# Substitutions in an antibody Fv directed at a TusA family sulfurtransferase

The target is a sulfurtransferase TusA family protein.

Target sequence: MEADQTLDAKGLQCPMPLVKAQKAIKKMKSGEILKIVTNDSGSYSDIPAWAKTTGNKLIERKEEEGMYIFWIQKS

Starting Fv, numbered sequentially along each chain: VH: EVQLVQSGAEVKKPGSSVKVSCKASGGTFSNYGYSWVRQAPGQGLEWMGVIVPILDLTNYAQKFQGRVTITADESTSTAYMELSSLRSEDTAVYYCARGSGPLFRGPLAYWGQGTLVTVSS VL: NFMLTQPHSVSESPGKTVTISCTRSSGSFGSKNVQWYQQRPGSAPTTVIYEANKRPSGVPDRFSGSIDSSSNSASLTISGLKTEDEADYYCQSSDGTTLIRVFGGGTKLTVL

Backbone model:
Amino acid sequence: MEADQTLDAKGLQCPMPLVKAQKAIKKMKSGEILKIVTNDSGSYSDIPAWAKTTGNKLIERKEEEGMYIFWIQKS
Amino acid sequence: EVQLVQSGAEVKKPGSSVKVSCKASGGTFSNYGYSWVRQAPGQGLEWMGVIVPILDLTNYAQKFQGRVTITADESTSTAYMELSSLRSEDTAVYYCARGSGPLFRGPLAYWGQGTLVTVSS
Amino acid sequence: NFMLTQPHSVSESPGKTVTISCTRSSGSFGSKNVQWYQQRPGSAPTTVIYEANKRPSGVPDRFSGSIDSSSNSASLTISGLKTEDEADYYCQSSDGTTLIRVFGGGTKLTVL
Repeated sequence: MEADQTLDAKGLQCPMPLVKAQKAIKKMKSGEILKIVTNDSGSYSDIPAWAKTTGNKLIERKEEEGMYIFWIQKS
Repeated sequence: EVQLVQSGAEVKKPGSSVKVSCKASGGTFSNYGYSWVRQAPGQGLEWMGVIVPILDLTNYAQKFQGRVTITADESTSTAYMELSSLRSEDTAVYYCARGSGPLFRGPLAYWGQGTLVTVSS
Repeated sequence: NFMLTQPHSVSESPGKTVTISCTRSSGSFGSKNVQWYQQRPGSAPTTVIYEANKRPSGVPDRFSGSIDSSSNSASLTISGLKTEDEADYYCQSSDGTTLIRVFGGGTKLTVL
């Protein structure tokens, strides 16, 4: 899936993937898509919860070889 | 050694507002969720909302949406809950509580001592 | 939004076993989305079970928890009941997608 911005959060532990994701999405325009890549297993539930609470849209979530990948559309 | 210390008891009139503080010590303040939970006399626990300071993120129970505001001051490691348009049924002990894990994770493991708010005419 | 329903009160004699139920009105507990708190009079709650069946350090092993997915209910079981177990007990669950916590109505345990 195409993305306007990519956040490589591999090697980061909670809370850092979300902190960086929030910083990145704040700089984006409405409708743009942020791709987030992490290997923190807690992010699998935290990122969808964060997206919903902040009014952004989870487009797709994947798990591949110990990595978790998210596409979040800024509202 | 995590401690949550709340402000003292308050007596308020109907229609007014109350702001309760919760000072955290013994750990990193910003990484955790701080919930507010109230308990009316003889009644059960009622979750009101949460703040996660590092995300500047709040969420409220539907019942309190529009009347509750939860804030945090990172420089003083203090969370606040403000409840407006008070009614007699808002008389309760108000607790702050922190999760055992960062962000939204874990049970509410650390509780303040509670703050009695009495709303009477 | 969902509700958690508990019995208002339960009682049992010292040495016996009591089970307190917690039924979720909609959505699933899943495998671990329930916590249990004990509250003694005049005190803040303390955690006795988290993630359905885990005990914090210092909680006796006579406290246990389980989930029954067929009835969408969780249970707190206290065996070898002691008079010091007399307290109010609350279950708590969350909406894993919206950062919301919900408490059950509480159960008063009387030991006599």

All structures and binding outcomes described here are computed predictions rather than experimental measurements.

## 1. Heavy F104W

In the starting design, heavy F104 in CDR-H3 rests against target D46. Predicted affinity rises with tryptophan, and this mutant becomes the best design so far. Heavy W104 contacts target L18, D46, A49 and W50 and forms a hydrogen bond to D46. The larger indole probably suits this mixed surface because it covers nonpolar side chains while offering the carboxylate an NH group, which phenylalanine lacks.

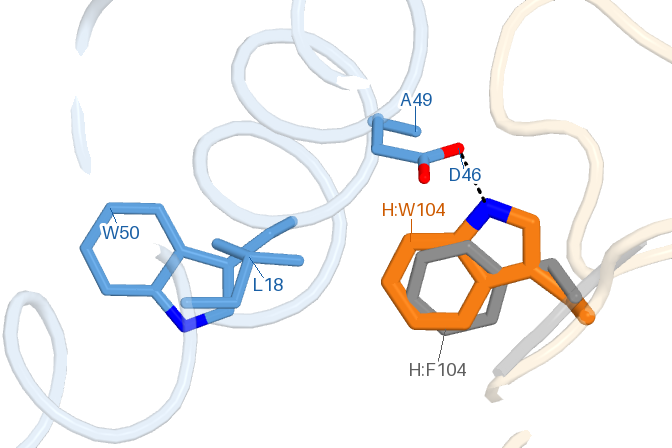
Heavy F104W, with the old side chain in gray, the new one in orange, and target L18, D46, A49 and W50 in blue. These views use one predicted model apiece and draw its polar contacts as dashes; the text follows the consensus of the predictions, so the two can differ.

## 2. Heavy L55Y/P102A

Heavy L55 in CDR-H2 touches target L18, V19 and Q22, with a backbone hydrogen bond to Q22, while heavy P102 in CDR-H3 meets target C14. The mutant is a far poorer predicted binder and is set aside. The Fv shifts, placing heavy Y55 against target Q22, W50 and T54 without that bond. Heavy A102 only grazes the target, and heavy L103 leaves target C14 and P15. Either tyrosine's bulk or the loss of proline's rigidity could be responsible.

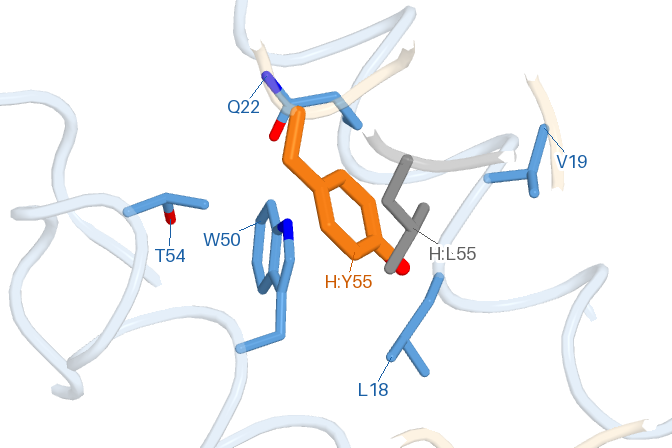
Heavy L55Y beside target L18, V19, Q22, W50 and T54.

## 3. Heavy N31Y and light L99I

Heavy N31 in CDR-H1 lies against target P15, and light L99 in CDR-L3 against target T53. Together the substitutions are expected to enhance affinity, and both are carried forward. Heavy Y31 still meets target P15, light I99 only brushes target T53, and light T97 trades contact with target A49 for a hydrogen bond to K52. Aromatic rings often pair well with proline, which may explain the gain, although neither substitution is tested alone.

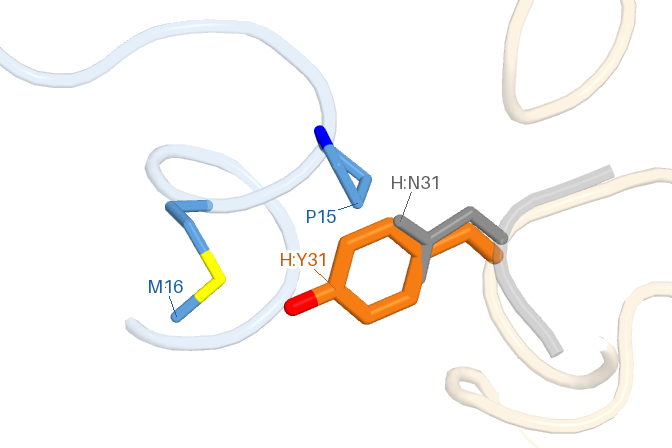
Heavy N31Y with target P15 and M16.

## 4. Heavy P102F and light G96Y

Heavy P102 contacts target C14, whereas light G96 in CDR-L3 has no consistent partner. By the model, this mutant is more likely to bind, and it becomes the best design so far. Heavy F102 spans target C14 and P15, and light Y96 just reaches target A49. Heavy L57 gains target W50 and T54 and heavy R105 bonds to target S45, although heavy W104 loses its hydrogen bond. Broader nonpolar coverage may outweigh that loss, but the credit cannot be divided between the substitutions.

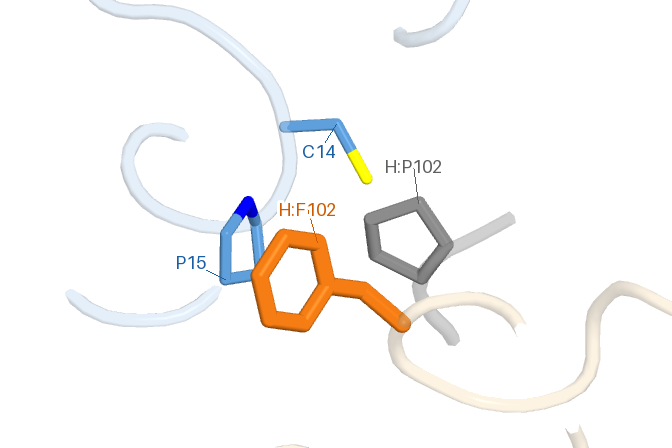
Heavy P102F with target C14 and P15.

## 5. Heavy T58S and light I99M

Heavy T58 in CDR-H2 only skims target T53, while light I99 now sits against target A49 and T53. Predicted affinity falls sharply, so neither substitution is kept. Heavy S58 makes the same marginal contact, light M99 keeps target T53 but loses A49, and heavy L57 separates from target W50. Flexible methionine may fit this helix less snugly than isoleucine, though such modest changes hardly explain the size of the fall.

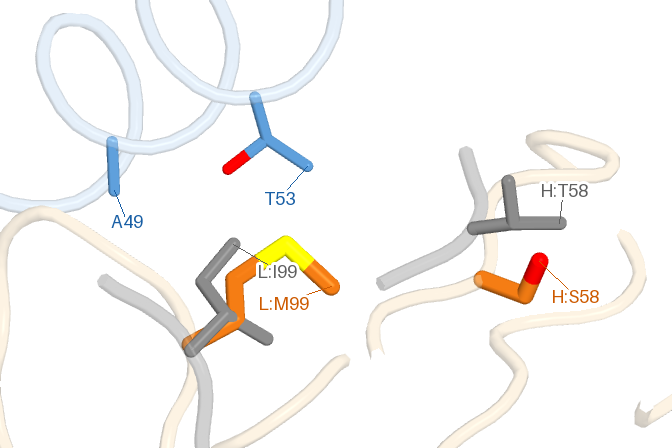
Light I99M and heavy T58S near target A49 and T53.

## 6. Heavy L57S/N59Q

Within CDR-H2, heavy L57 covers target W50, T53 and T54, and heavy N59 adjoins target T53. The pair is expected to reduce affinity greatly and is not retained. Neither new side chain holds a lasting contact, and the Fv moves, costing heavy L55 its contact with target L18 and its bond to Q22. Serine is probably too small and polar to replace leucine, and the longer glutamine may also fit poorly.

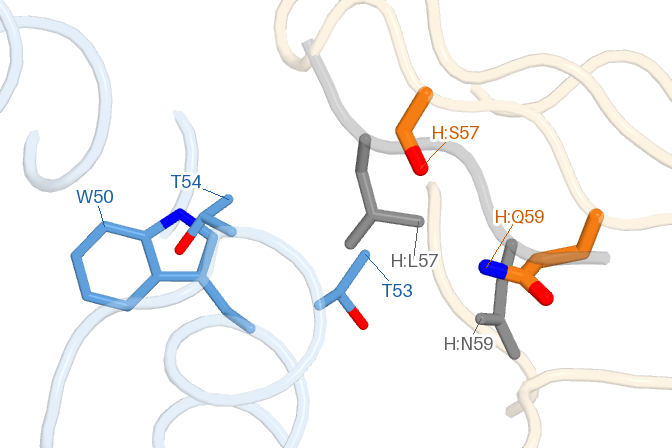
Heavy L57S/N59Q with target W50, T53 and T54.

## 7. Light T98Y/I99A

Light T98 has only glancing contact with target K52 and T53, whereas light I99 rests on target A49 and T53. The model makes this mutant much less likely to bind, and the best design so far stands. Light Y98 lies along target K52 and hydrogen-bonds to it, but light A99 disengages and heavy L57 loses target W50. The new bond may be unable to compensate for removing isoleucine's nonpolar bulk.

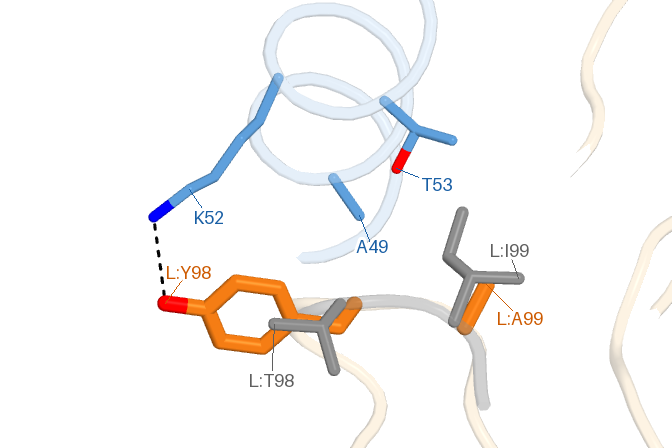
Light T98Y/I99A beside target A49, K52 and T53.

## 8. Heavy L103V/W104N

In CDR-H3, heavy L103 contacts target P15 and L18, and heavy W104 contacts target L18, D46 and W50. A large fall in predicted affinity follows, and the mutant is dropped. Neither replacement stays in touch with the target, and heavy L57 and N59 also lose contacts. Shortening both side chains probably leaves the hydrophobic surface around target L18 poorly covered, even though heavy F102 now reaches it.

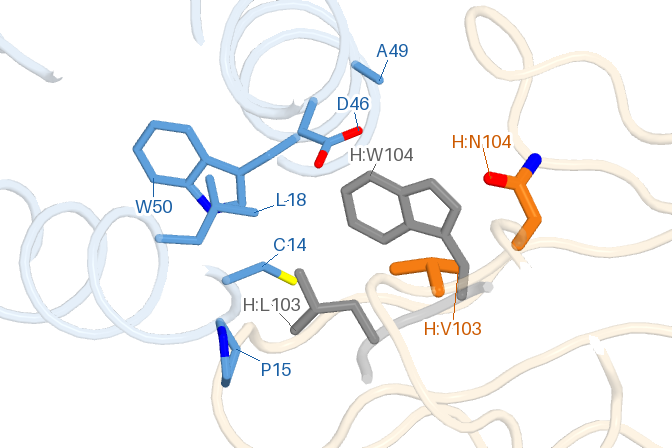
Heavy L103V/W104N with target C14, P15, L18, D46, A49 and W50.

## 9. Heavy F102P and light T97D

Heavy F102, which covers target C14 and P15, reverts to proline, while light T97, which grazes target A49 and K52, becomes aspartate. This mutant is a poorer predicted binder and is not adopted. Heavy P102 still meets both partners, and light D97 remains peripheral, forming no salt bridge with target K52. Heavy W104 regains its hydrogen bond as heavy R105 loses its own to target S45. Proline may bury less surface than phenylalanine, but aspartate could also carry a cost.

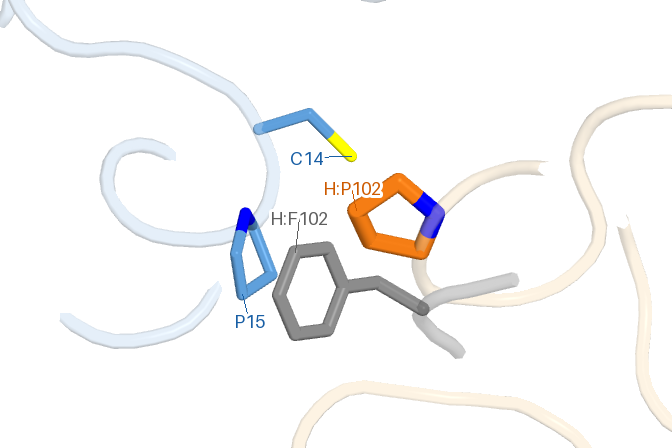
Heavy F102P next to target C14 and P15.

## 10. Heavy R105E

Heavy R105 in CDR-H3 forms a salt bridge with target D46 and a hydrogen bond to target S45. Reversing its charge is expected to reduce affinity sharply, so arginine stays. Heavy E105 brings a carboxylate close to target D46, the Fv repositions, and heavy L55 and L57 lose contacts. Because this substitution is made alone, it points to repulsion replacing attraction as the likely cause.

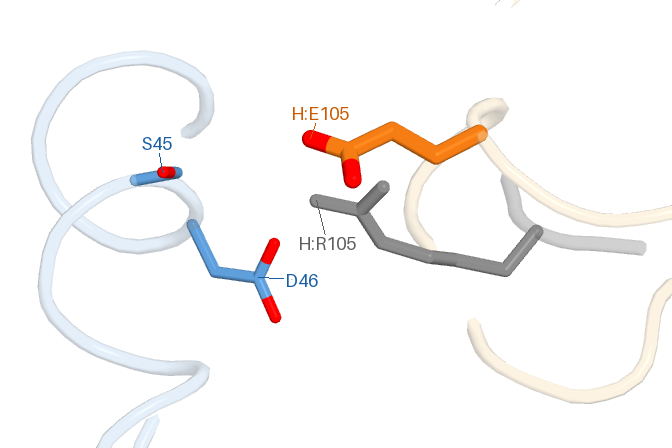
Heavy R105E with target S45 and D46.

## 11. Heavy I54Q/T58S

Heavy I54 in CDR-H2 leans on target V19, and heavy T58 is at the edge of contact with target T53. Predicted affinity falls, leaving the best design so far unchanged. Both replacements keep those contacts, and heavy Y31 also reaches target V19, so the contacts offer no clear explanation. A polar amide may be a worse partner for valine, although a cost from heavy T58S cannot be excluded.

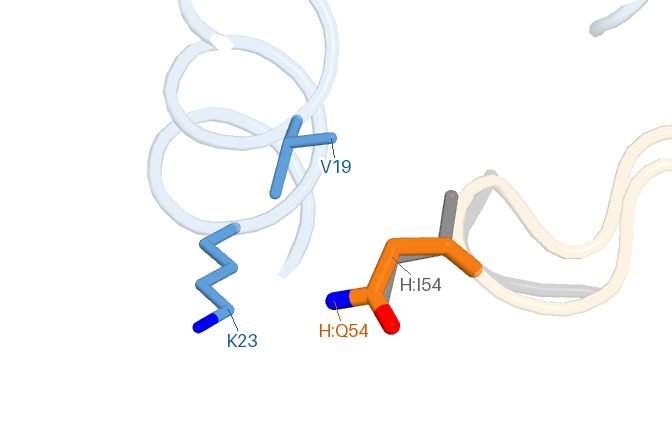
Heavy I54Q near target V19 and K23.

## 12. Heavy Y31W/I54K

Heavy Y31 sits against target P15, and heavy I54 against target V19. The result is a much poorer predicted binder, which is discarded. Heavy W31 keeps target P15 and adds M16, and heavy K54 still touches target V19, so lost contacts do not account for the outcome. Placing a charge beside valine may be costly, or tryptophan may fit less well than tyrosine.

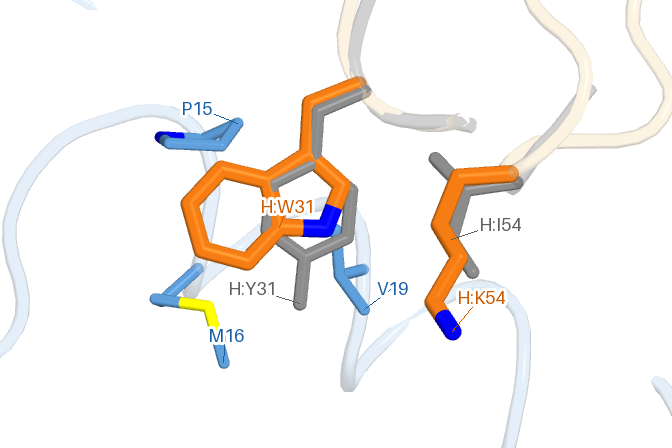
Heavy Y31W/I54K with target P15, M16 and V19.

## 13. Heavy L55T/R105H

Heavy L55 contacts target L18, Q22 and W50 and has a backbone hydrogen bond to Q22, while heavy R105 engages target S45 and D46. Binding becomes far less likely by the model, and both substitutions are rejected. In a shifted complex, heavy T55 meets only target Q22 and T54. Heavy H105 touches target C14 and hydrogen-bonds to D46, but the salt bridge is gone. Mostly neutral histidine and the smaller, more polar threonine probably each weaken an anchor.

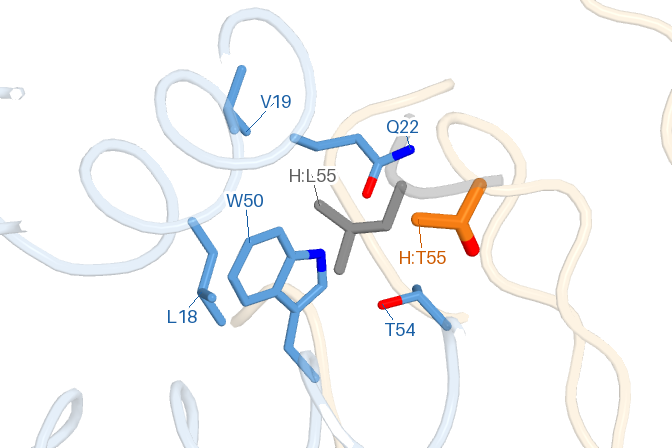
Heavy L55T among target L18, V19, Q22, W50 and T54.

## 14. Heavy W104S

Serine replaces the heavy W104 indole that spans target L18, D46 and W50. Predicted affinity falls steeply, and tryptophan is retained. Heavy S104 makes no persistent contact. Its neighbors adjust, with heavy F102 reaching target L18 and heavy L103 exchanging target P15 for D46, but apparently cannot make up for the missing ring. This single substitution supports the need for a large side chain here.

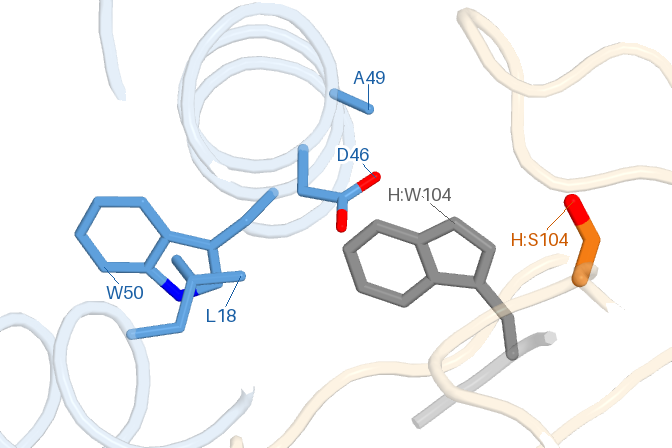
Heavy W104S with target L18, D46, A49 and W50.

## 15. Heavy R105K and light I99Y

Heavy R105 bonds to target S45 and D46, and light I99 contacts target A49 and T53. These substitutions are expected to reduce affinity greatly and are not carried forward. Heavy K105 keeps the salt bridge and touches target C14 but loses the S45 bond. Light Y99 keeps both partners and adds hydrogen bonding to the backbone of target A49 and W50, while heavy L57 loses target W50. Lysine may not reproduce arginine's bonding geometry, or tyrosine may crowd CDR-H2.

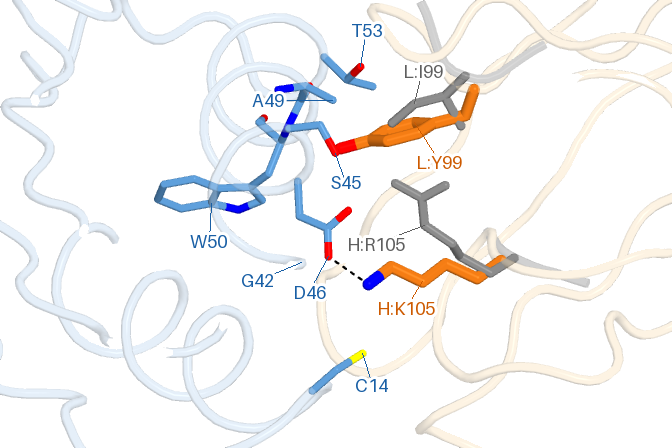
Light I99Y and heavy R105K with target C14, G42, S45, D46, A49, W50 and T53.

## 16. Heavy L55F/F102R

Heavy L55 nestles among target L18, Q22 and W50, and heavy F102 covers target C14 and P15. The mutant is a far poorer predicted binder than the best design so far and is set aside. Heavy F55 adds target V19 but loses the backbone bond to Q22, and heavy I54 and N59 lose their contacts. Heavy R102 keeps both partners and bonds to the target C14 backbone. The ring may displace CDR-H2, and arginine's charge may suit the nonpolar target loop poorly.

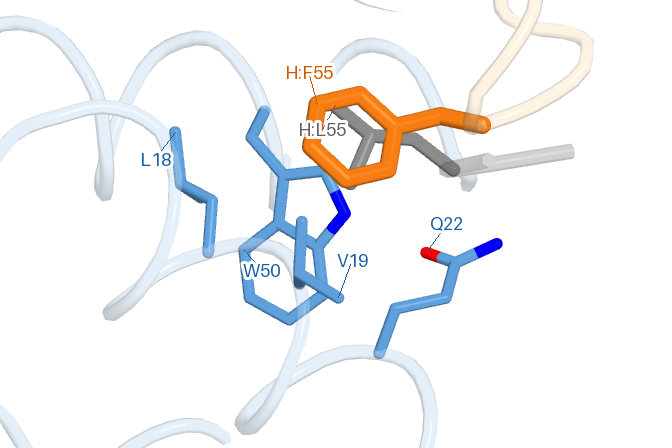
Heavy L55F beside target L18, V19, Q22 and W50.

## Final design and the preferences of the target

The best design overall is mutant 4, which carries heavy N31Y/P102F/F104W and light G96Y/L99I. It is a far better predicted binder than the starting Fv, and its interface is modelled with confidence.

Final sequence: VH: EVQLVQSGAEVKKPGSSVKVSCKASGGTFSYYGYSWVRQAPGQGLEWMGVIVPILDLTNYAQKFQGRVTITADESTSTAYMELSSLRSEDTAVYYCARGSGFLWRGPLAYWGQGTLVTVSS VL: NFMLTQPHSVSESPGKTVTISCTRSSGSFGSKNVQWYQQRPGSAPTTVIYEANKRPSGVPDRFSGSIDSSSNSASLTISGLKTEDEADYYCQSSDYTTIIRVFGGGTKLTVL

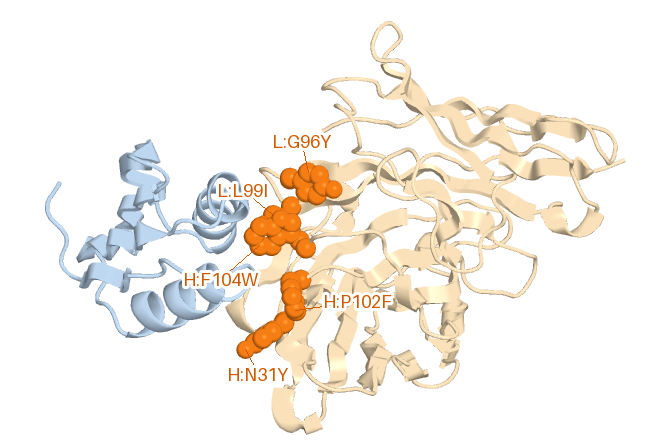
The final complex, with the target in pale blue, the binder in pale orange and side chains that differ from the start as orange spheres.

The predictions favor a CDR-H3 that combines nonpolar bulk with a positive charge. The clearest evidence, from single substitutions, supports tryptophan at heavy 104, across target L18, D46 and W50, and arginine at heavy 105, facing target S45 and D46. Paired substitutions suggest, less firmly, that heavy Y31, F102 and L103 provide a suitable aromatic and aliphatic cover for target C14, P15 and L18.

Along the target helices, the predictions favor medium-sized, branched hydrophobic side chains: heavy I54 on target V19, heavy L55 among target L18, Q22 and W50, heavy L57 on target W50, T53 and T54, and light I99 on target A49 and T53. Heavy D56 also forms a modelled salt bridge with target K26, although its contribution is untested.

The changes to avoid, by the model, are a small polar residue at heavy 104 and a negative charge at heavy 105. Every mutant that puts a ring at heavy 55, shrinks heavy 55, heavy 57 or light 99, or makes heavy 54 polar also fares worse, though always alongside a second substitution. An added hydrogen bond does not reliably raise predicted affinity when the surrounding hydrophobic fit is disturbed.